The nanobody studied here covers a patch of ATG12, a ubiquitin-like autophagy protein, made of one face of a helix, a neighboring strand and the loops beside them. The patch mixes aromatic and aliphatic side chains with many lysines.

Target sequence: MYFISVNVLLKAAGDAPILKKKKYTLERNKRIAYISTFLSKLIKLESGESIFLYVNQSFAPALDSEVGSVFDCFGSDGKLVLHYCKSQAWG

Starting nanobody: QVQLVESGGGPVEAGGSLRLSCAASGRTSDDYEYAWFRQAPGKEREFLSVLYWSIGLTSIADSVKGRFTMSRDPAKITVYLQMNGLKPEDTAVYYCAATEFKEGELAEDEDEFDDWGQGTQVTVSS

The two are predicted to dock like this:
Amino acid sequence: MYFISVNVLLKAAGDAPILKKKKYTLERNKRIAYISTFLSKLIKLESGESIFLYVNQSFAPALDSEVGSVFDCFGSDGKLVLHYCKSQAWG
Amino acid sequence: QVQLVESGGGPVEAGGSLRLSCAASGRTSDDYEYAWFRQAPGKEREFLSVLYWSIGLTSIADSVKGRFTMSRDPAKITVYLQMNGLKPEDTAVYYCAATEFKEGELAEDEDEFDDWGQGTQVTVSS
Repeated sequence: MYFISVNVLLKAAGDAPILKKKKYTLERNKRIAYISTFLSKLIKLESGESIFLYVNQSFAPALDSEVGSVFDCFGSDGKLVLHYCKSQAWG
Repeated sequence: QVQLVESGGGPVEAGGSLRLSCAASGRTSDDYEYAWFRQAPGKEREFLSVLYWSIGLTSIADSVKGRFTMSRDPAKITVYLQMNGLKPEDTAVYYCAATEFKEGELAEDEDEFDDWGQGTQVTVSS
């Protein structure tokens, strides 16, 4: 039975607000989309805005990927660093 | 309203471990936050940890990081506080609290939580 949680560090990029809490732990089997939804609720987005997530500001992980799988591939020092940006990531 | 019942408290020797449980019932939803607080005699209530139920995401206070962990049982609305390496200064009444998630940030202040359990006493002897 897979109960392992992973540590995630959420960092703002672009014009996204900096969160007071950046370090979180969540269950491995959760999808990346859940983190995006959580951020959307935290960040009080305006109509038409969305959140984009990136691994180390390099690429957007698939929203249906398990966070544990992304952690296994791209985690470092016991954590997965995800950057978030509002609206269009490169705009 | 959410009803919260804590259990698992009691006496424990320093260096020991204890797991607190908080069973939630009533009008709950995936958008609820559940938190652990404690209050030592003569002190203000201290925030320890919060869990956002929808995804099991937790945040824990720096003062207890590495010793305490918060978790949940997804099959029932129950949250846990695993306490390791207990010290006499951890002696307190431990409270479970709940509130609906609000935009802006996870709740950490006691006045942000709408529903409270009656608390469970943890007493750590030397």

All structures and outcomes here are model predictions, untested by experiment. Residues are numbered sequentially along each chain, not by an antibody scheme.

The target's helix carries Tyr34, Phe38, Lys41 and Leu42, and its strand runs from Lys23 to Glu27. Lys20, Lys21, Lys30 and Lys44 lie in loops. The nanobody meets this surface mostly through its CDR2 and CDR3 loops. Each variant makes one or more swaps in the parent, meaning the best design up to that point.

## Variant 1: Y52F

How should Y52F rank against the parent in binding the target?

Result: Below it, by prediction. The binder's Tyr52, in CDR2, rests against target Phe38 and hydrogen-bonds to Lys41. Phenylalanine keeps the ring but lacks the hydroxyl, which may explain the drop, although the variant cannot be placed reliably on the target. Tyr52 stays.

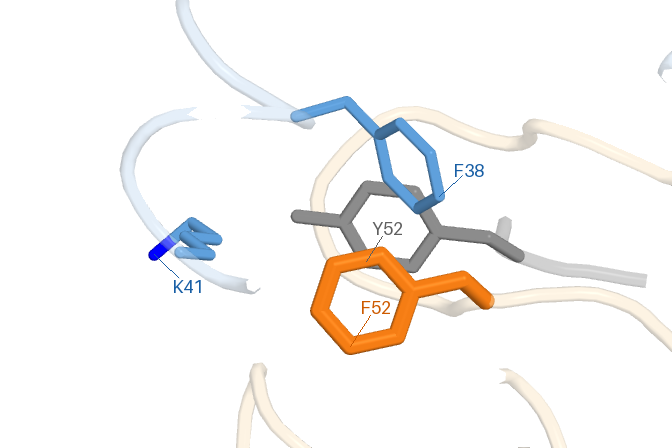
Y52F near target Phe38 and Lys41, with the old side chain gray, the new one orange and target residues blue. Throughout, dashed lines are the polar contacts of just the one model drawn; the text follows the consensus of the predictions, so the two can differ.

## Variant 2: S54T+I55V

Would you keep S54T+I55V or drop it?

Result: Drop it; predicted binding suffers. In the parent's CDR2, Ser54 grazes target Lys30, while Ile55 lies against Lys30, Tyr34 and Phe38. The shorter valine may fill that space less well, but the variant's position is uncertain and neither swap can be blamed alone.

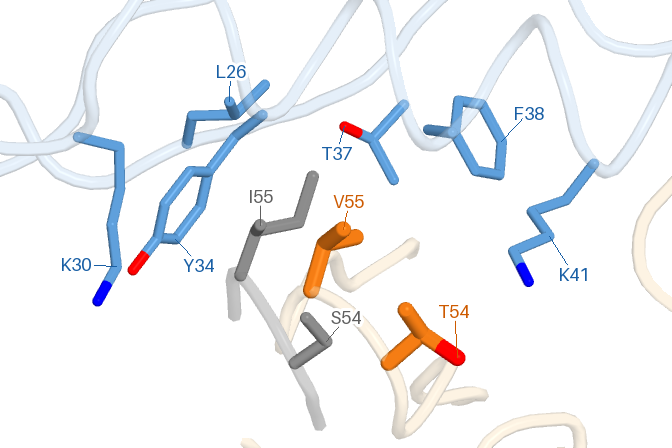
S54T+I55V with target Lys30, Tyr34 and Phe38.

## Variant 3: I55Y

What's the binding verdict on I55Y?

Result: Unfavorable, with weaker binding expected. A large, flat ring replaces the binder's Ile55 beside target Tyr34 and Phe38, and no dependable arrangement emerges. The site may suit a medium-sized aliphatic side chain better, so Ile55 remains.

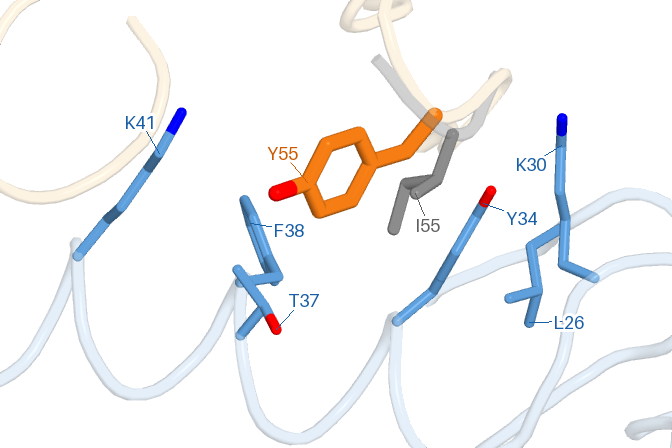
I55Y with target Lys30, Tyr34 and Phe38.

## Variant 4: S54L

Does S54L weaken or strengthen binding?

Result: It weakens modelled binding. The binder's Ser54 only brushes target Lys30, so there is little contact to lose, yet the leucine variant finds no convincing fit. The contacts do not explain why, and the parent stands.

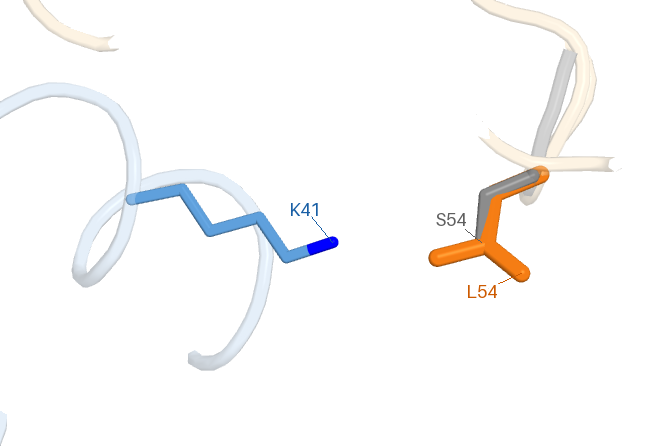
S54L with target Lys41.

## Variant 5: L106I

Where does L106I rank against the parent?

Result: Lower in predicted binding. The binder's Leu106, in CDR3, leans on target Phe38. Isoleucine is the same size but branches nearer the backbone, which could disturb the loop. With no reliable model of the complex, that remains a guess. The swap is discarded.

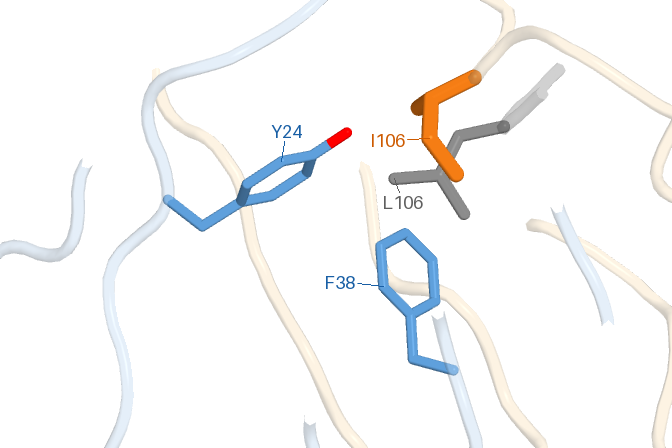
L106I with target Tyr24 and Phe38.

## Variant 6: T58Y+E103G

Is T58Y+E103G one to keep or to drop?

Result: Keep it; predicted binding improves. In CDR2, Tyr58 preserves threonine's backbone-to-backbone hydrogen bond with target Thr25 and also settles against that residue. In CDR3, Glu103 lies against target Lys44, whereas Gly103 only skims Lys41 and Lys44. The binder's neighboring Gly104 moves its backbone hydrogen bond from target Leu42 to Lys41.

Broader contact with the strand or a more pliable CDR3 could each help, and neither swap is tested alone. Both enter the new parent.

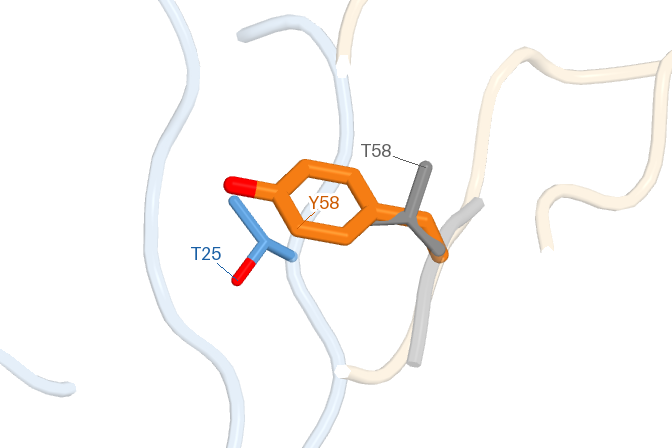
T58Y, one swap of the pair, with target Thr25.

## Variant 7: L106I

What's the verdict on L106I in this new parent?

Result: Unfavorable; computed binding is weaker. The binder's Ile106 touches target Phe38 just as leucine does, and its Glu108 gains a salt bridge with target Lys21. These contacts do not account for the loss, but the swap has now failed in two backgrounds and is left out.

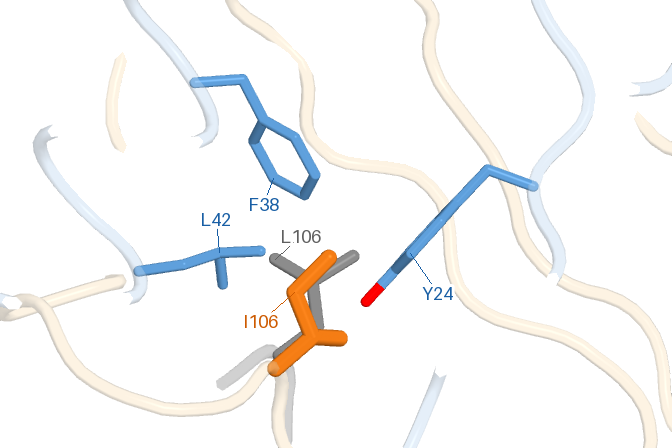
L106I with target Tyr24, Phe38 and Leu42.

## Variant 8: Y52E

Does Y52E strengthen or weaken binding?

Result: It weakens predicted binding greatly. The binder's Glu52 still reaches target Phe38 but loses tyrosine's hydrogen bond to Lys41 and forms no salt bridge in return. The binder's Phe101 also loses contact with target Leu42. A carboxylate is probably a poor partner for the Phe38 ring, even with a lysine nearby. Tyr52 stays.

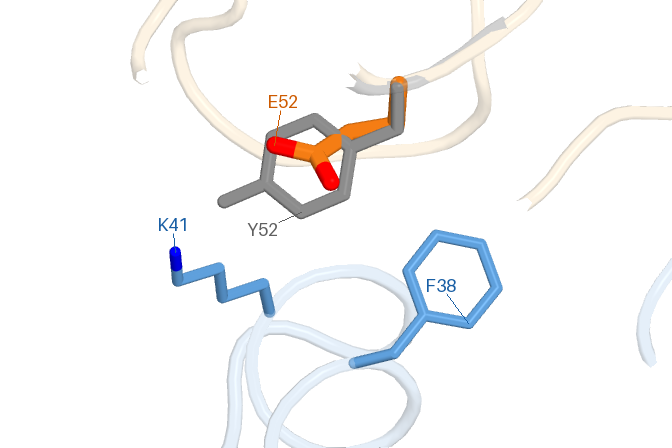
Y52E with target Phe38 and Lys41.

## Variant 9: S59G

How should S59G rank against the parent?

Result: Below it in modelled binding. The binder's Ser59, in CDR2, sits against target Lys21 and Tyr24, while glycine makes only glancing contact with those two and Lys23. Even a small side chain seems useful here, and glycine may also loosen the backbone next to the binder's hydrogen bond with target Thr25. Ser59 is retained.

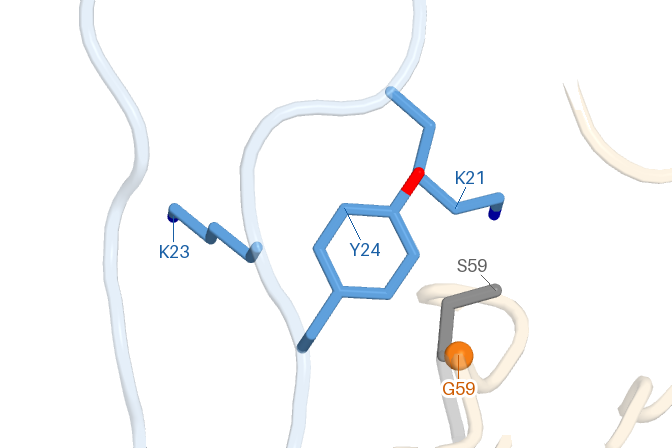
S59G with target Lys21, Lys23 and Tyr24.

## Variant 10: Y52G

Would you keep Y52G or drop it?

Result: Drop it; predicted binding suffers badly. Glycine removes both the ring that meets target Phe38 and the hydroxyl available to Lys41, and the variant has no trustworthy placement. Both non-aromatic replacements for the binder's Tyr52 bring large losses, suggesting that the ring matters.

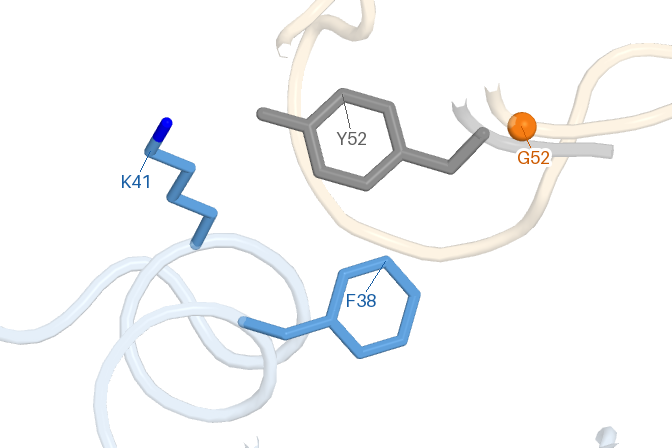
Y52G with target Phe38 and Lys41.

## Variant 11: L106D

What's the binding verdict on L106D?

Result: Favorable, with stronger binding predicted. Asp106 gives up leucine's contact with target Phe38 and has no lasting partner on the target, but the interface rearranges. The binder's Phe101 gains contact with Phe38 and a backbone hydrogen bond to Lys41, and its framework Asp62 forms a salt bridge with Lys21. The binder's Tyr52 and Gly104 lose their hydrogen bonds to Lys41.

Removing a hydrophobic side chain here may let Phe101 settle onto the helix, which isoleucine would not achieve. Negative charge may also suit the lysine-rich surface. L106D joins the parent.

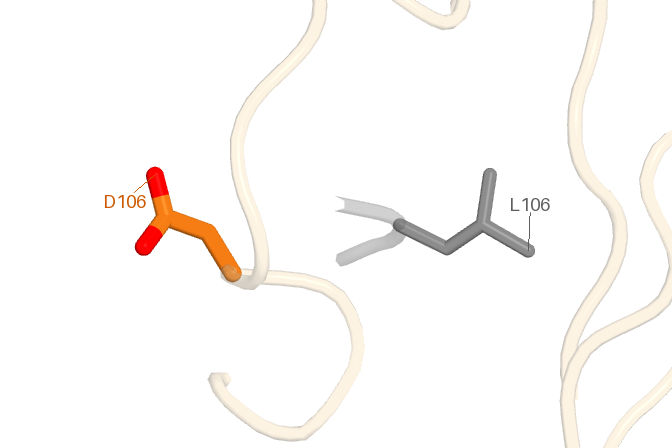
L106D, with the old binder laid onto the new pose and no target residue close enough to draw.

## Variant 12: F101E

Does F101E weaken or strengthen binding?

Result: It sharply weakens computed binding. The binder's Phe101, in CDR3, nestles against target Phe38, Lys41 and Leu42, and has a backbone hydrogen bond to Lys41. Glutamate would bring a charge into this largely nonpolar site, a likely cause, though the variant cannot be positioned with confidence. Phe101 stays.

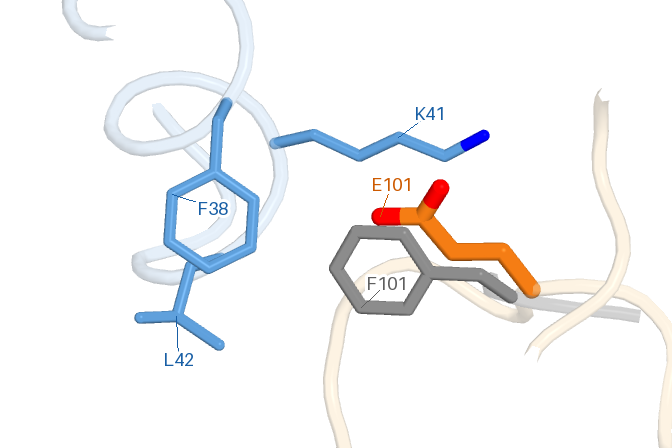
F101E laid onto the parent's pose, with target Phe38, Lys41 and Leu42.

## Variant 13: T99K

Where should T99K rank against the parent?

Result: Above it, by prediction. Neither threonine nor lysine at this CDR3 position makes persistent contact with the target, so the contacts offer no explanation. An effect on the shape of the binder's acidic loop is possible. T99K is carried forward.

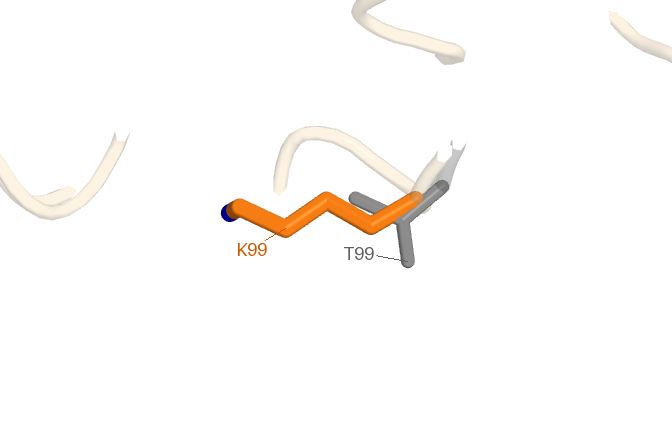
T99K, with no target residue close enough to draw.

## Variant 14: S54Q

Should S54Q be kept or dropped?

Result: Either way; predicted binding hardly shifts. In this parent, the binder's Ser54 has no regular contact with the target, and glutamine adds none. A polar side chain seems tolerated, although the earlier leucine swap had a different parent. Ser54 remains.

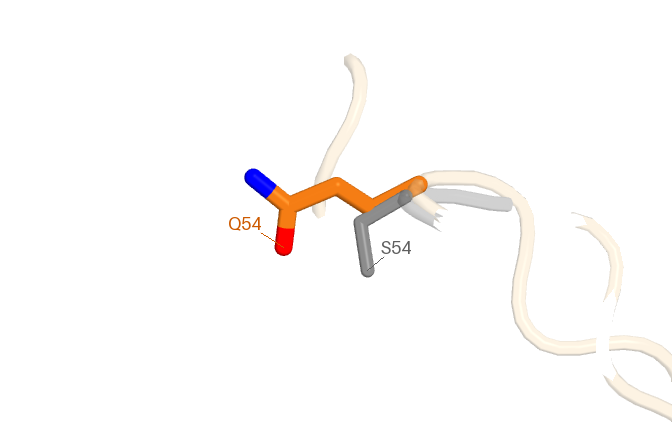
S54Q, with no target residue near enough to show.

## Variant 15: F101Y

What's the verdict on F101Y?

Result: Very unfavorable, with much weaker binding expected. Tyrosine adds just a hydroxyl to the binder ring that meets target Phe38, Lys41 and Leu42, yet no reliable complex emerges. As with glutamate, the site may reject a polar group, or it may lack room for the longer side chain. Phe101 is kept.

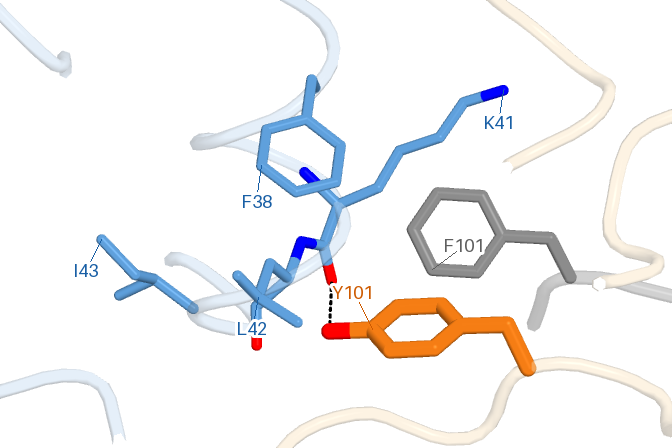
F101Y with target Phe38, Lys41, Leu42 and Ile43.

## Variant 16: A107S

Does A107S strengthen or weaken binding?

Result: Neither; modelled binding is steady. The binder's Ala107, in CDR3, does not consistently engage the target, and neither does serine, so the added hydroxyl probably has little to act on. The parent is unchanged.

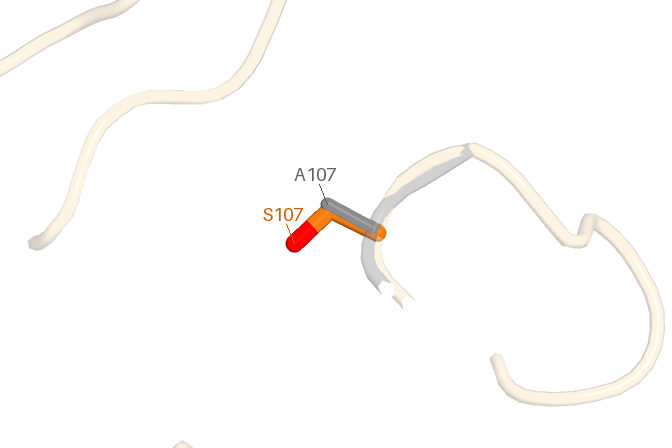
A107S, with no target residue in drawing range.

## Variant 17: S59L+F101E

How should S59L+F101E rank against the parent?

Result: Far below it in predicted binding. The binder's Leu59 touches target Lys21 as well as Tyr24, which is serine's only partner in this parent. Glu101 lies against target Lys41 and forms a salt bridge with it, but loses Phe38, Leu42 and the backbone hydrogen bond. Elsewhere, the binder's Gly104 gains a backbone hydrogen bond with Lys41, its Glu108 pairs with Lys21, and its Ile60 loses a backbone hydrogen bond to Lys21.

F101E alone causes a large drop, so it probably does so here, with the new salt bridges failing to replace the ring. The effect of S59L is unknown, and neither swap is kept.

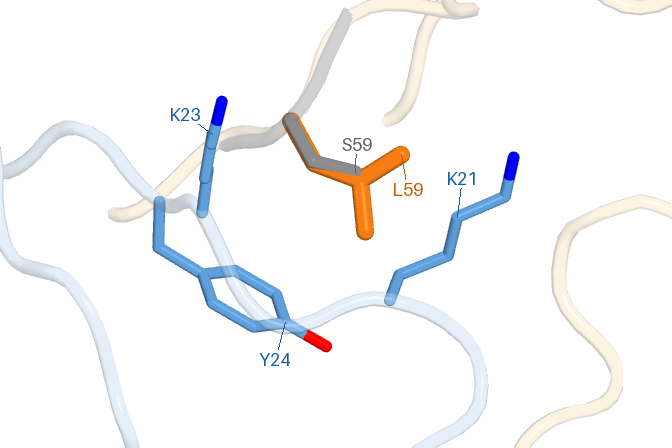
S59L, one swap of the pair, with target Lys21, Lys23 and Tyr24.

## Variant 18: Y32L

Would you keep Y32L or drop it?

Result: Either way; computed binding stays about level. The binder's position 32, in CDR1, holds no stable contact with the target as tyrosine or leucine, which likely explains why the ring is dispensable. The parent keeps Tyr32.

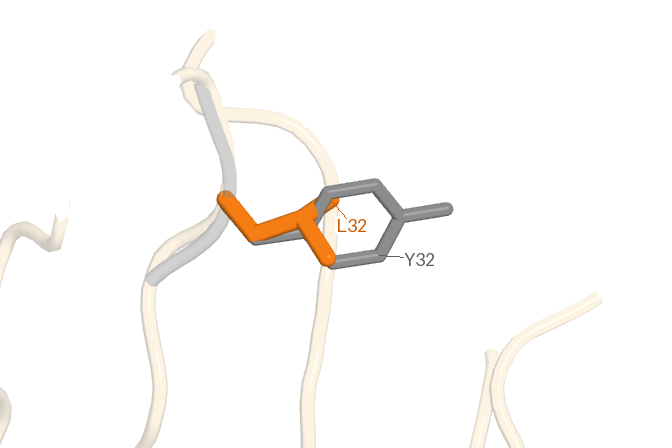
Y32L, with no target residue close enough to draw.

## Variant 19: G103Y+G104Y

What's the binding verdict on G103Y+G104Y?

Result: Strongly unfavorable, with far weaker binding predicted. In this parent's CDR3, Gly103 skims target Lys41, Leu42 and Lys44, and Gly104 makes a backbone-to-backbone hydrogen bond with Leu42. Two bulky rings may crowd this close approach or prevent a turn that glycine allows. The variant's placement is uncertain, and the two swaps cannot be separated. Both glycines stay.

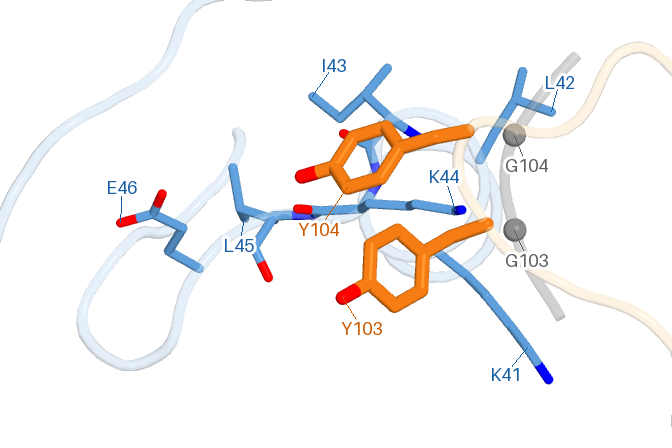
G103Y+G104Y laid onto the parent's pose, with target Lys41, Leu42 and Lys44.

## What the target wants

The best design is variant 13, which carries T58Y+T99K+E103G+L106D. Its predicted binding is far better than the starting nanobody's, and its interface is modelled with moderate confidence.

Final nanobody: QVQLVESGGGPVEAGGSLRLSCAASGRTSDDYEYAWFRQAPGKEREFLSVLYWSIGLYSIADSVKGRFTMSRDPAKITVYLQMNGLKPEDTAVYYCAAKEFKGGEDAEDEDEFDDWGQGTQVTVSS

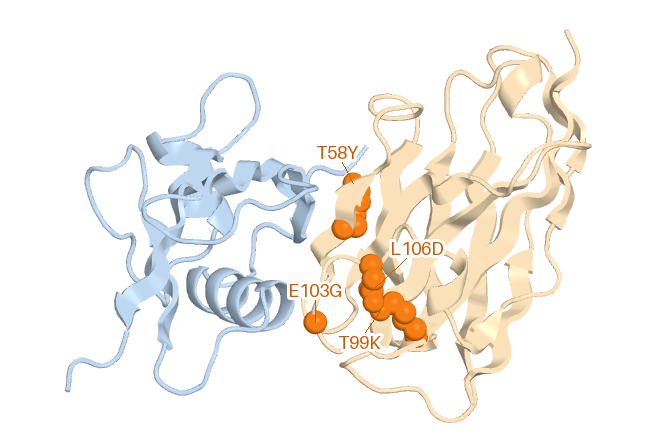
The final complex, with the target pale blue, the binder pale orange and side chains that differ from the start as orange spheres.

The predictions favor a nonpolar cluster around target Phe38, formed by the binder's Tyr52, Ile55, Leu57 and Phe101. Position 101, which also meets target Lys41 and Leu42, does best as phenylalanine. Position 52 prefers tyrosine, even though its hydrogen bond to Lys41 is absent from the final model, and position 55 prefers isoleucine among the residues tried.

Backbone hydrogen bonds frame this cluster: binder Tyr58 to target Thr25, Ile60 to Lys21, and Gly104 to Leu42. The predictions favor a side chain over glycine at binder position 59, and Tyr58 together with Gly103. At the rim, binder Asp31 and Asp62 pair with target Lys41 and Lys21, Arg72 pairs with Glu27 despite nearby Lys30, and Glu105 hydrogen-bonds to the target backbone at Lys20 and Lys21. No swap tests these rim residues. Away from direct contact, Asp106 and Lys99 are favored, while binder positions 32, 54 and 107 tolerate leucine, glutamine and serine respectively.

The changes to avoid, on these predictions, are charge at binder position 52 or 101, loss of the ring at 52, a hydroxyl at 101, tyrosine at 55, leucine at 54, isoleucine at 106, and a pair of bulky residues at 103 and 104. Acidic side chains appear to suit this target's lysines at the rim, provided they do not replace the rings that cover Phe38.